# Reshaping a minibinder against a STAS domain protein

The starting design is a 66-residue helical minibinder that lays its second and third helices against a STAS domain-containing protein from the PVC group. Nothing here has been tested at the bench, so structures and binding effects alike are model predictions.

Target sequence: MYLFEIDKPNNSMHIMLADHFTEEEALELLEKCKARIEEVNPEYKILCDLTALETFEHPAKMIYRNIMDLFNATGAKKIIRLFSDPRQTFGMNIMSTFHYTDDVEIVSTDSLLHALKHLK

Starting binder: SVLKEMERALEELKNASKEDREKILQKVLKLFLKSQNKANTEAEEKELIRLYKILKKMIKIAKKKK

Modelled complex:
Amino acid sequence: MYLFEIDKPNNSMHIMLADHFTEEEALELLEKCKARIEEVNPEYKILCDLTALETFEHPAKMIYRNIMDLFNATGAKKIIRLFSDPRQTFGMNIMSTFHYTDDVEIVSTDSLLHALKHLK
Amino acid sequence: SVLKEMERALEELKNASKEDREKILQKVLKLFLKSQNKANTEAEEKELIRLYKILKKMIKIAKKKK
């Protein structure tokens, strides 16, 4: 399961992954990001909330690499990952190395308030 | 109030069809983001934590339904 929304005042995207995140859902999320990319400006931020994620299907990870490529190509500046268990971020950390350029800041935290402060 | 709106949405979710669950969760996420954008004080930040806990509870309810 996932939720997606644009936060225009903070120039950010909010993504929440929960329970089982499937290949079909990853394809839907990619299309939503493409369709709504014009609602953010260059140097936008992404908050990725993983705190309710139990299973990130391998085929879904493959699609998420395309989502990361989209974020990098469209001018994302900062990726904030919120987790409750460090294992929730492991696959994303590895993929981030290959799909984001060095100028993209990556923040991983287990604190909601810390994550929200990074969205200013 | 945003808290009352989210609590009403939580009750709505308990009886919602699969199609309506997604609409309810998207509405609640929008309410949370609106509250996040307006929060300036420590008391308002504590309220955000409370609202976030409700959102996570709603996600758990949504995943239990077939």

On binder helix 2, Leu29 and Lys30 meet target Glu5, Leu33 covers target Glu5, Asp7 and His14, and Asn37 hydrogen-bonds to target Asp7 and Asn10. On helix 3, Ile49 rests against target Leu113, Tyr52 hydrogen-bonds to target Asp49 and Thr51, and Ile59 contacts target Met1 and Met16.

Each step mutates the parent, the best design up to that point. Residues belong to the binder unless marked as the target's.

## 1. K18R

Does K18R, one basic residue for another in helix 2, matter?

Computed binding stays about level, and the parent is kept. Neither side chain makes lasting contact with the target.

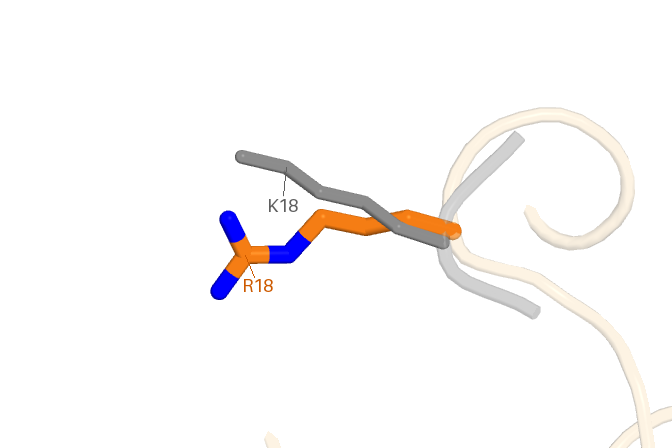
K18R, with no target residue near enough to draw; close-ups show the old side chain in gray, the new in orange and target residues in blue. Only one of the repeated predictions is pictured each time, with dashes for its possible hydrogen bonds; the text counts only contacts that most of the models share.

## 2. L33I

What happens when L33I moves a side-chain branch closer to the backbone of helix 2?

Predicted affinity is higher, and Ile33 is carried forward. Like leucine, it lies against target Glu5, Asp7 and His14, while nearby Gln36 gains a hydrogen bond to target Asp7. The new shape may let the helix settle more favorably.

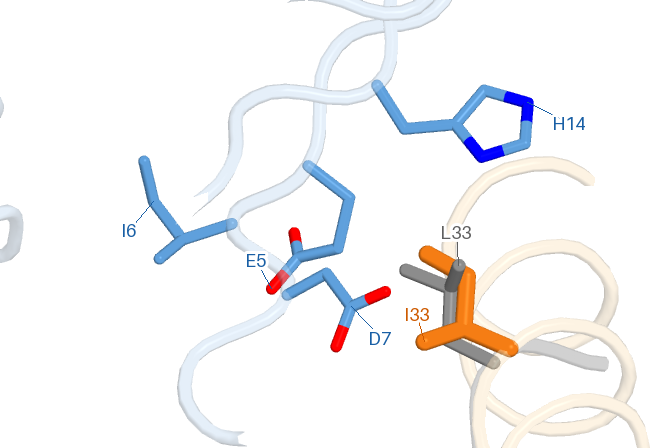
L33I with target Glu5, Ile6, Asp7 and His14.

## 3. L29D

How does helix 2 respond to an acid introduced by L29D?

Computed binding falls sharply, so Leu29 stays. The leucine contacts target Leu3, Glu5 and His14, whereas the mutant cannot be placed reliably. Losing nonpolar surface and bringing a negative charge toward target Glu5 are both plausible causes.

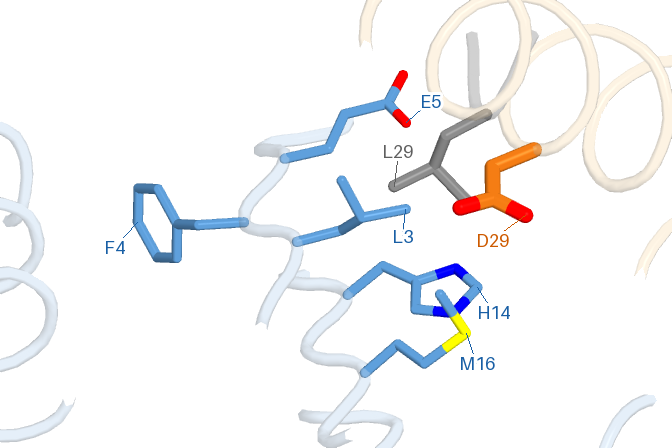
L29D with target Leu3, Phe4, Glu5, His14 and Met16.

## 4. E45M/L48F/L55R/A62M

What does E45M/L48F/L55R/A62M do along helix 3?

The calculation strongly disfavors it, and the parent stands. Arg55 trades leucine's contact with target Met16 for a salt bridge to target Asp49, and Met45 only grazes target Leu113, where glutamate rested. Phe48 and Met62 sit more firmly against target Leu116 and Met1, respectively, but Lys56 loses its hydrogen bond to target Thr51. The losses may outweigh the gains, though no single mutation can be blamed.

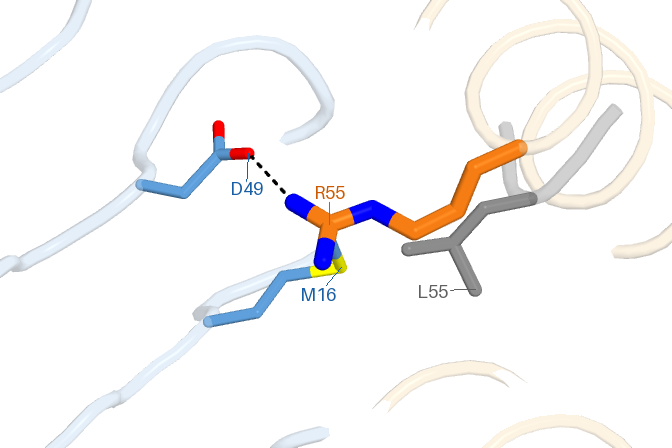
L55R with target Met16 and Asp49.

## 5. Q26D/E45L/L55A/I59L

How does Q26D/E45L/L55A/I59L, spanning both contact helices, fare?

It is predicted to impair binding and is dropped. Gln26 hydrogen-bonds to the backbone of target Phe4; Asp26 instead touches target Leu3 and puts a like charge near target Glu5. Ala55 and Leu59 both lose target Met16, and Tyr52 loses its bond to target Asp49, while Leu45 keeps the contact with target Leu113. Repulsion and thinner packing could both contribute.

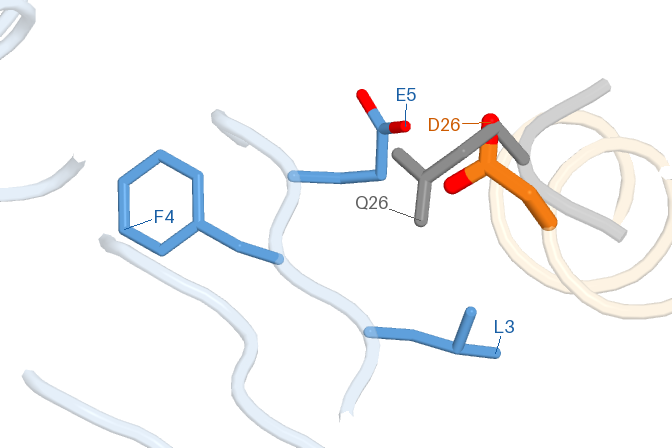
Q26D with target Leu3, Phe4 and Glu5.

## 6. I59R

What follows when I59R places a long, charged side chain late in helix 3?

Predicted affinity is lower, so Ile59 remains. Arginine keeps target Met1, reaches target Ala18 and Ala52, and forms a salt bridge with target Asp19. However, it leaves target Met16, and Gln36 loses its bond to target Asp7. A new ion pair may not repay lost nonpolar contact, since charged groups must shed water to meet.

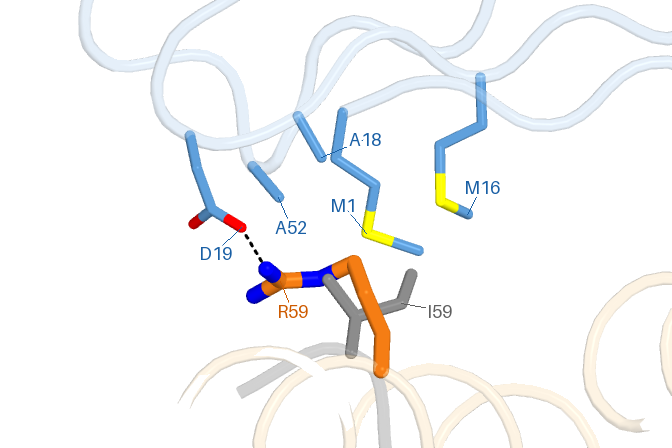
I59R with target Met1, Met16, Ala18, Asp19 and Ala52.

## 7. I49W

What is the effect of I49W, which adds a large ring to helix 3?

It is expected to reduce affinity greatly and is set aside. Isoleucine contacts target Leu113, while tryptophan shifts to target Leu112, and the Ala39 backbone gains a bond to target Lys120. The ring may fit awkwardly, but these contacts do not explain so large a drop.

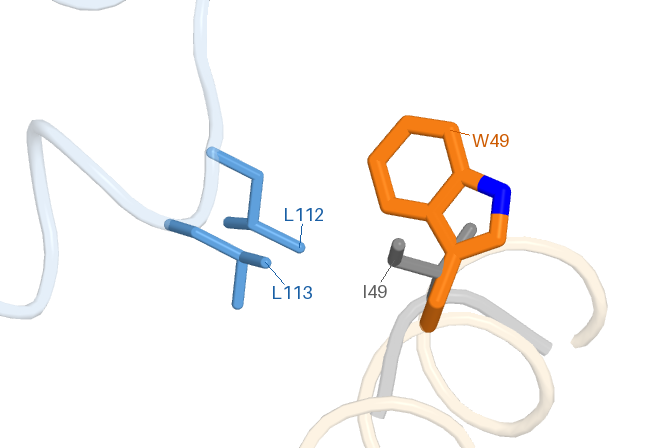
I49W with target Leu112 and Leu113.

## 8. E22W/K30R/I59L/A62W

Where does E22W/K30R/I59L/A62W, with a tryptophan on each contact helix, lead?

Computed binding goes down steeply, leaving the parent in place. Trp22 contacts target Met1 and Leu3 but gives up a salt bridge to target Lys32, and Arg30 pairs with target Glu5. Leu59 only skims target Met1 and Met16, and Trp62 finds no steady partner. Looser packing near those methionines may contribute, although the mutations are not separated.

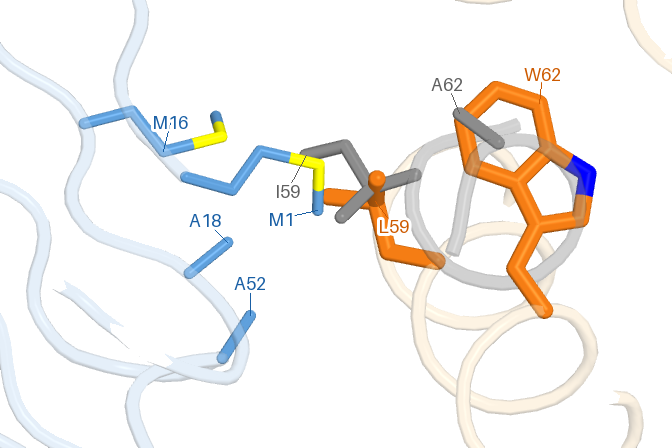
I59L and A62W with target Met1, Met16, Ala18 and Ala52.

## 9. N37H

Does N37H, near the end of helix 2, shift the balance?

Predicted affinity is essentially unchanged, and Asn37 stays. Histidine keeps the hydrogen bond to target Asp7 and touches target Pro9 and Asn10, but no longer bonds to the latter. Lys56 gains a salt bridge to target Asp49 as Gln36 loses its bond to target Asp7, so the changes may cancel.

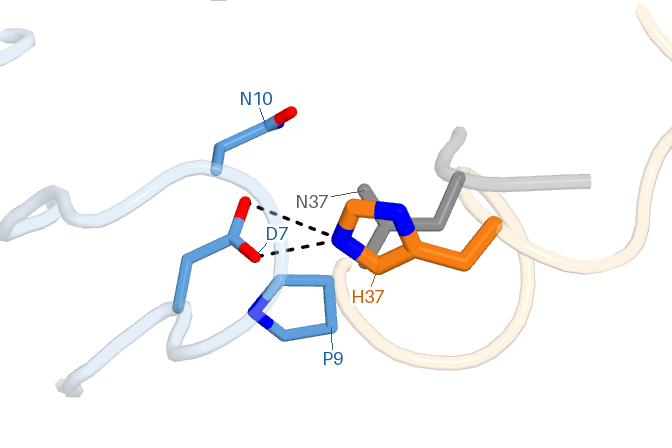
N37H with target Asp7, Pro9 and Asn10.

## 10. L29N/I33Q/Q36W/E45Y

What comes of introducing amides and aromatics through L29N/I33Q/Q36W/E45Y?

The set is predicted to impair binding severely and is discarded. In the parent, Leu29 and Ile33 cover the strands around target Glu5 and His14, while Gln36 and Glu45 meet target Leu116 and Leu113. The mutant's placement is too uncertain to read contacts from. Making the middle of helix 2 polar is one possible cause.

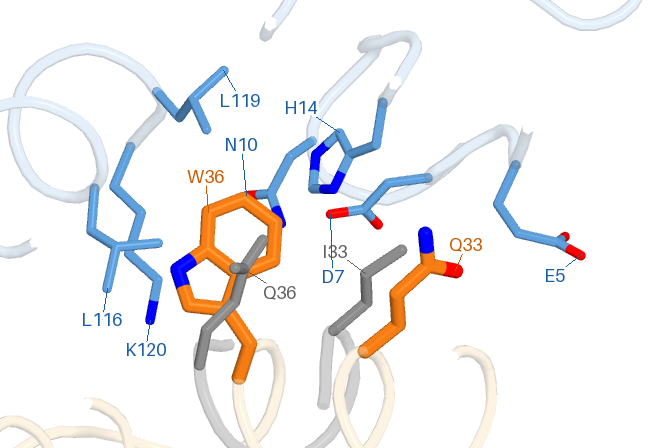
Q36W and I33Q with target Glu5, Asp7, Asn10, His14, Leu116, Leu119 and Lys120.

## 11. F32Y

Does the hydroxyl that F32Y adds to helix 2 make a difference?

Computed binding goes down, and Phe32 is retained. Phenylalanine sits against target Leu112, whereas tyrosine only brushes target Leu112 and Leu116; the bond from Gln36 to target Asp7 also disappears. These leucine side chains offer a hydroxyl no partner, which probably disfavors it.

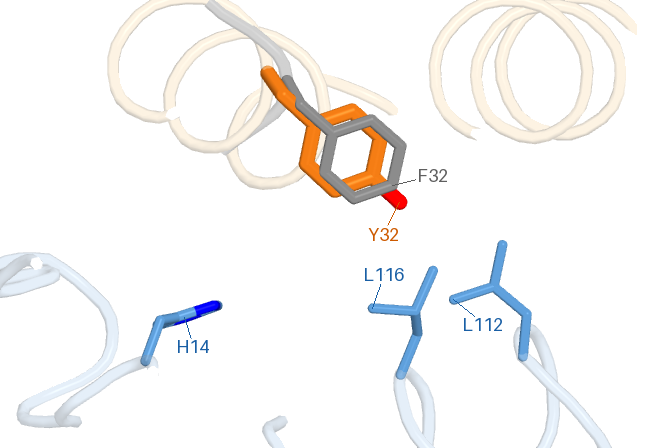
F32Y with target His14, Leu112 and Leu116.

## 12. L29I

How does L29I, the same swap as in step 2 but a helical turn earlier, turn out?

Predicted affinity is far lower, so the parent is kept. Leucine reaches target Leu3, Glu5 and His14, but isoleucine manages only a glancing contact with target Glu5. As the two are similarly hydrophobic, shape and reach seem to matter here.

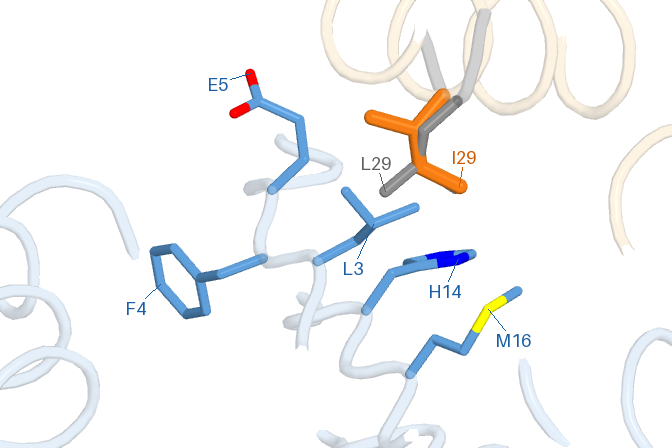
L29I with target Leu3, Phe4, Glu5, His14 and Met16.

## 13. I49E

What happens when I49E turns a nonpolar position on helix 3 acidic?

The calculation favors it, and Glu49 joins the parent. Both side chains lie against target Leu113, so the contacts leave the gain unexplained. Glutamate may offer its methylene groups to the leucine while keeping its charge in water.

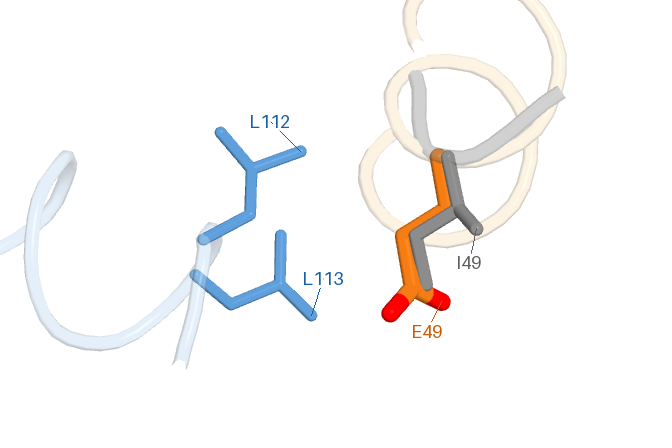
I49E with target Leu112 and Leu113.

## 14. L29F

How does an aromatic ring in the middle of helix 2, from L29F, fare?

It is expected to enhance affinity and is carried forward. In this parent, leucine contacts target Leu3 and Glu5; phenylalanine keeps these and adds target Phe4, His14 and Met16. Broader coverage of the strands appears to outweigh the loss of Leu25's contact with target Leu3 and Lys30's salt bridge to target Glu5.

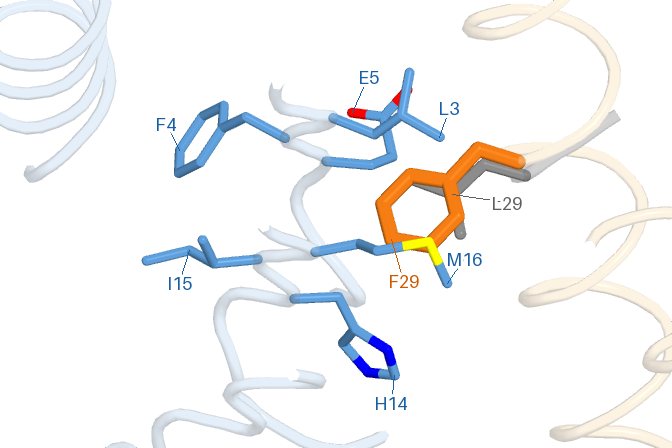
L29F with target Leu3, Phe4, Glu5, His14, Ile15 and Met16.

## 15. Q36L/N37Y/K63A/K66R

What does Q36L/N37Y/K63A/K66R do at the ends of helix 2 and the chain?

Computed binding goes up, and the whole set enters the parent. Tyr37 trades asparagine's hydrogen bonds for new ones to target Ser12 and His14, and lies against target Asp7, Asn10 and Leu119. Leu36 stays on target Leu116, and Asn40 gains a bond to target Lys120. Ala63 and Arg66 give up salt bridges to target Glu54 and Asp19, respectively. Tyrosine's contacts are the most conspicuous change, but its share of the gain is not isolated.

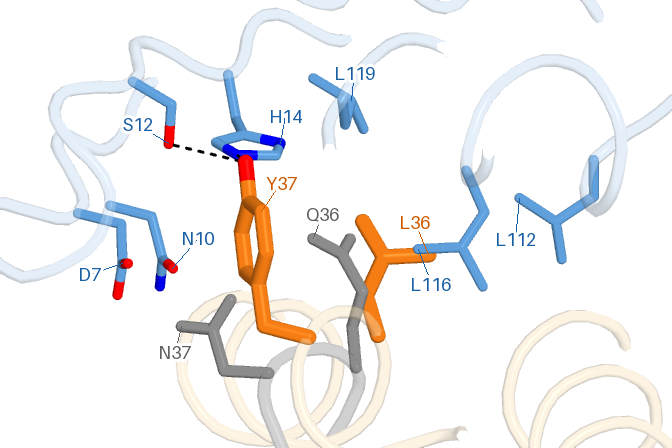
N37Y and Q36L with target Asp7, Asn10, Ser12, His14, Leu112, Leu116 and Leu119.

## 16. L25R/F29L/E45N/E49D

What results from L25R/F29L/E45N/E49D, which mostly shortens side chains?

The calculation disfavors it heavily, and the parent stands. Leu29 retains only target Glu5 from the ring's broad footprint, and binder Asp49 has no steady contact. Arg25 meets target Leu3 and Asn45 keeps target Leu113, but Phe32 leaves target Leu112 and Tyr37 loses its bond to target His14. Step 14 suggests that removing Phe29 accounts for part of the loss.

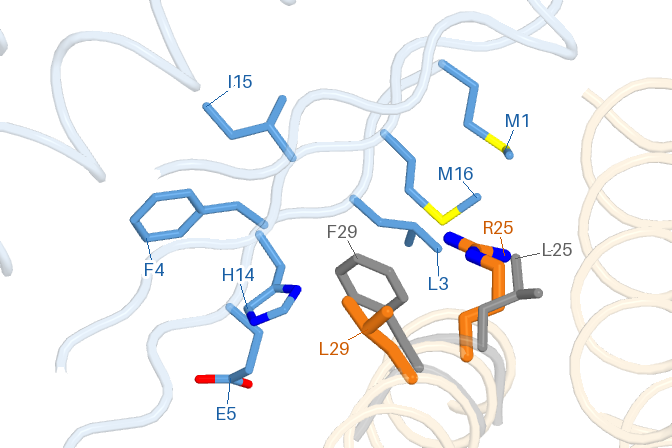
F29L and L25R with target Met1, Leu3, Phe4, Glu5, His14, Ile15 and Met16.

## 17. K30R/Y37N/Y52H/I59V

How does K30R/Y37N/Y52H/I59V, which replaces both tyrosines, compare?

Computed binding holds roughly steady, so the parent is kept. Asn37 restores hydrogen bonds to target Asp7 and Asn10, His52 still bonds to target Asp49, Arg30 preserves the salt bridge to target Glu5, and Val59 contacts target Met16 and Ala18. Each replacement may do a comparable job, or gains may mask losses. Either way, Tyr37 does not appear indispensable.

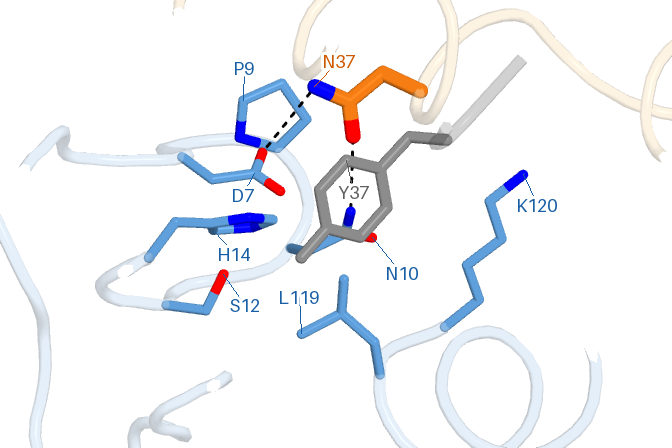
Y37N with target Asp7, Pro9, Asn10, Ser12, His14, Leu119 and Lys120.

## 18. F29Q/E49R/K56L/A63M

What does redistributing polarity with F29Q/E49R/K56L/A63M bring?

Predicted affinity is much lower, and the set is dropped. Gln29 keeps only target Leu3, Leu56 cannot make lysine's hydrogen bond to target Thr51, and Gln26 loses its bond to target Phe4. Arg49 and Met63 contact target Leu113 and Asp19, respectively. Losing the ring at position 29 is a likely contributor, though the other mutations may matter too.

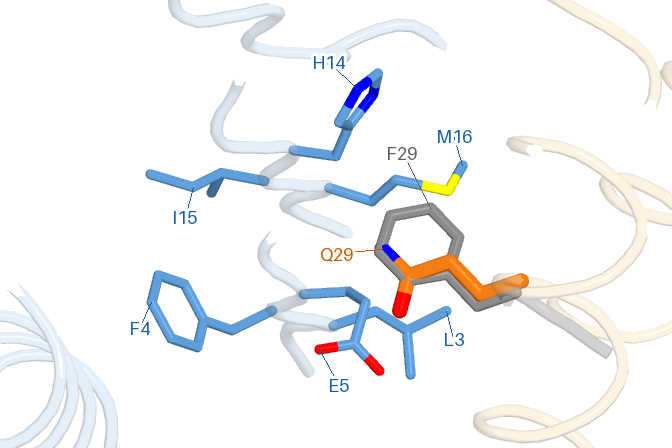
F29Q with target Leu3, Phe4, Glu5, His14, Ile15 and Met16.

## The final design

The best design comes from step 15 and carries L29F/L33I/Q36L/N37Y/I49E/K63A/K66R. Its predicted affinity is far higher than that of the start, and its interface is modelled with confidence.

Final binder: SVLKEMERALEELKNASKEDREKILQKVFKLFIKSLYKANTEAEEKELERLYKILKKMIKIAAKKR

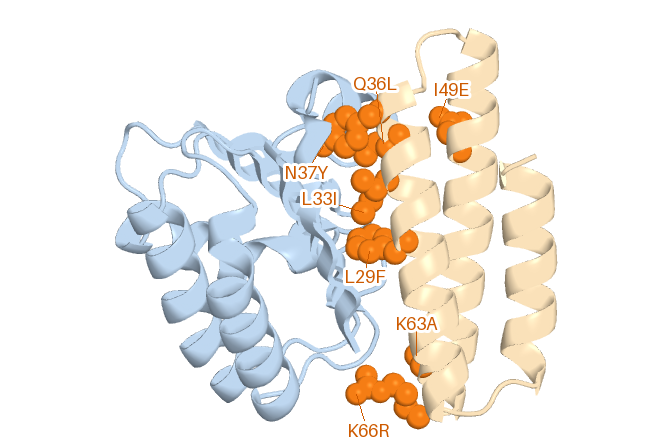
The final complex, with the target in pale blue, the binder in pale orange and side chains that differ from the start as orange spheres.

## What this target wants

The predictions favor carefully shaped nonpolar side chains on helix 2: phenylalanine at 29 spanning the strands around target Leu3, His14 and Met16, isoleucine at 33 beside it, and phenylalanine at 32 against target Leu112. On helix 3 they favor glutamate at 49 over isoleucine or tryptophan, and an aliphatic residue at 59 that stays on target Met16.

Polar contacts surround this core in the favored design. Gln26 bonds to the backbone of target Phe4, a basic residue at 30 pairs with target Glu5, and Lys56 bonds to target Thr51. Positions 37 and 52 suit hydrogen-bonding side chains, with some apparent freedom in size.

The calculations disfavor aspartate or isoleucine at 29, tyrosine at 32, tryptophan at 49 and arginine at 59. Amides at 29 and an acid at 26 are also suspect, though seen only in combinations. Trading contact with target Met16 for a salt bridge accompanies lower predicted affinity at both 55 and 59, so that packing appears worth preserving.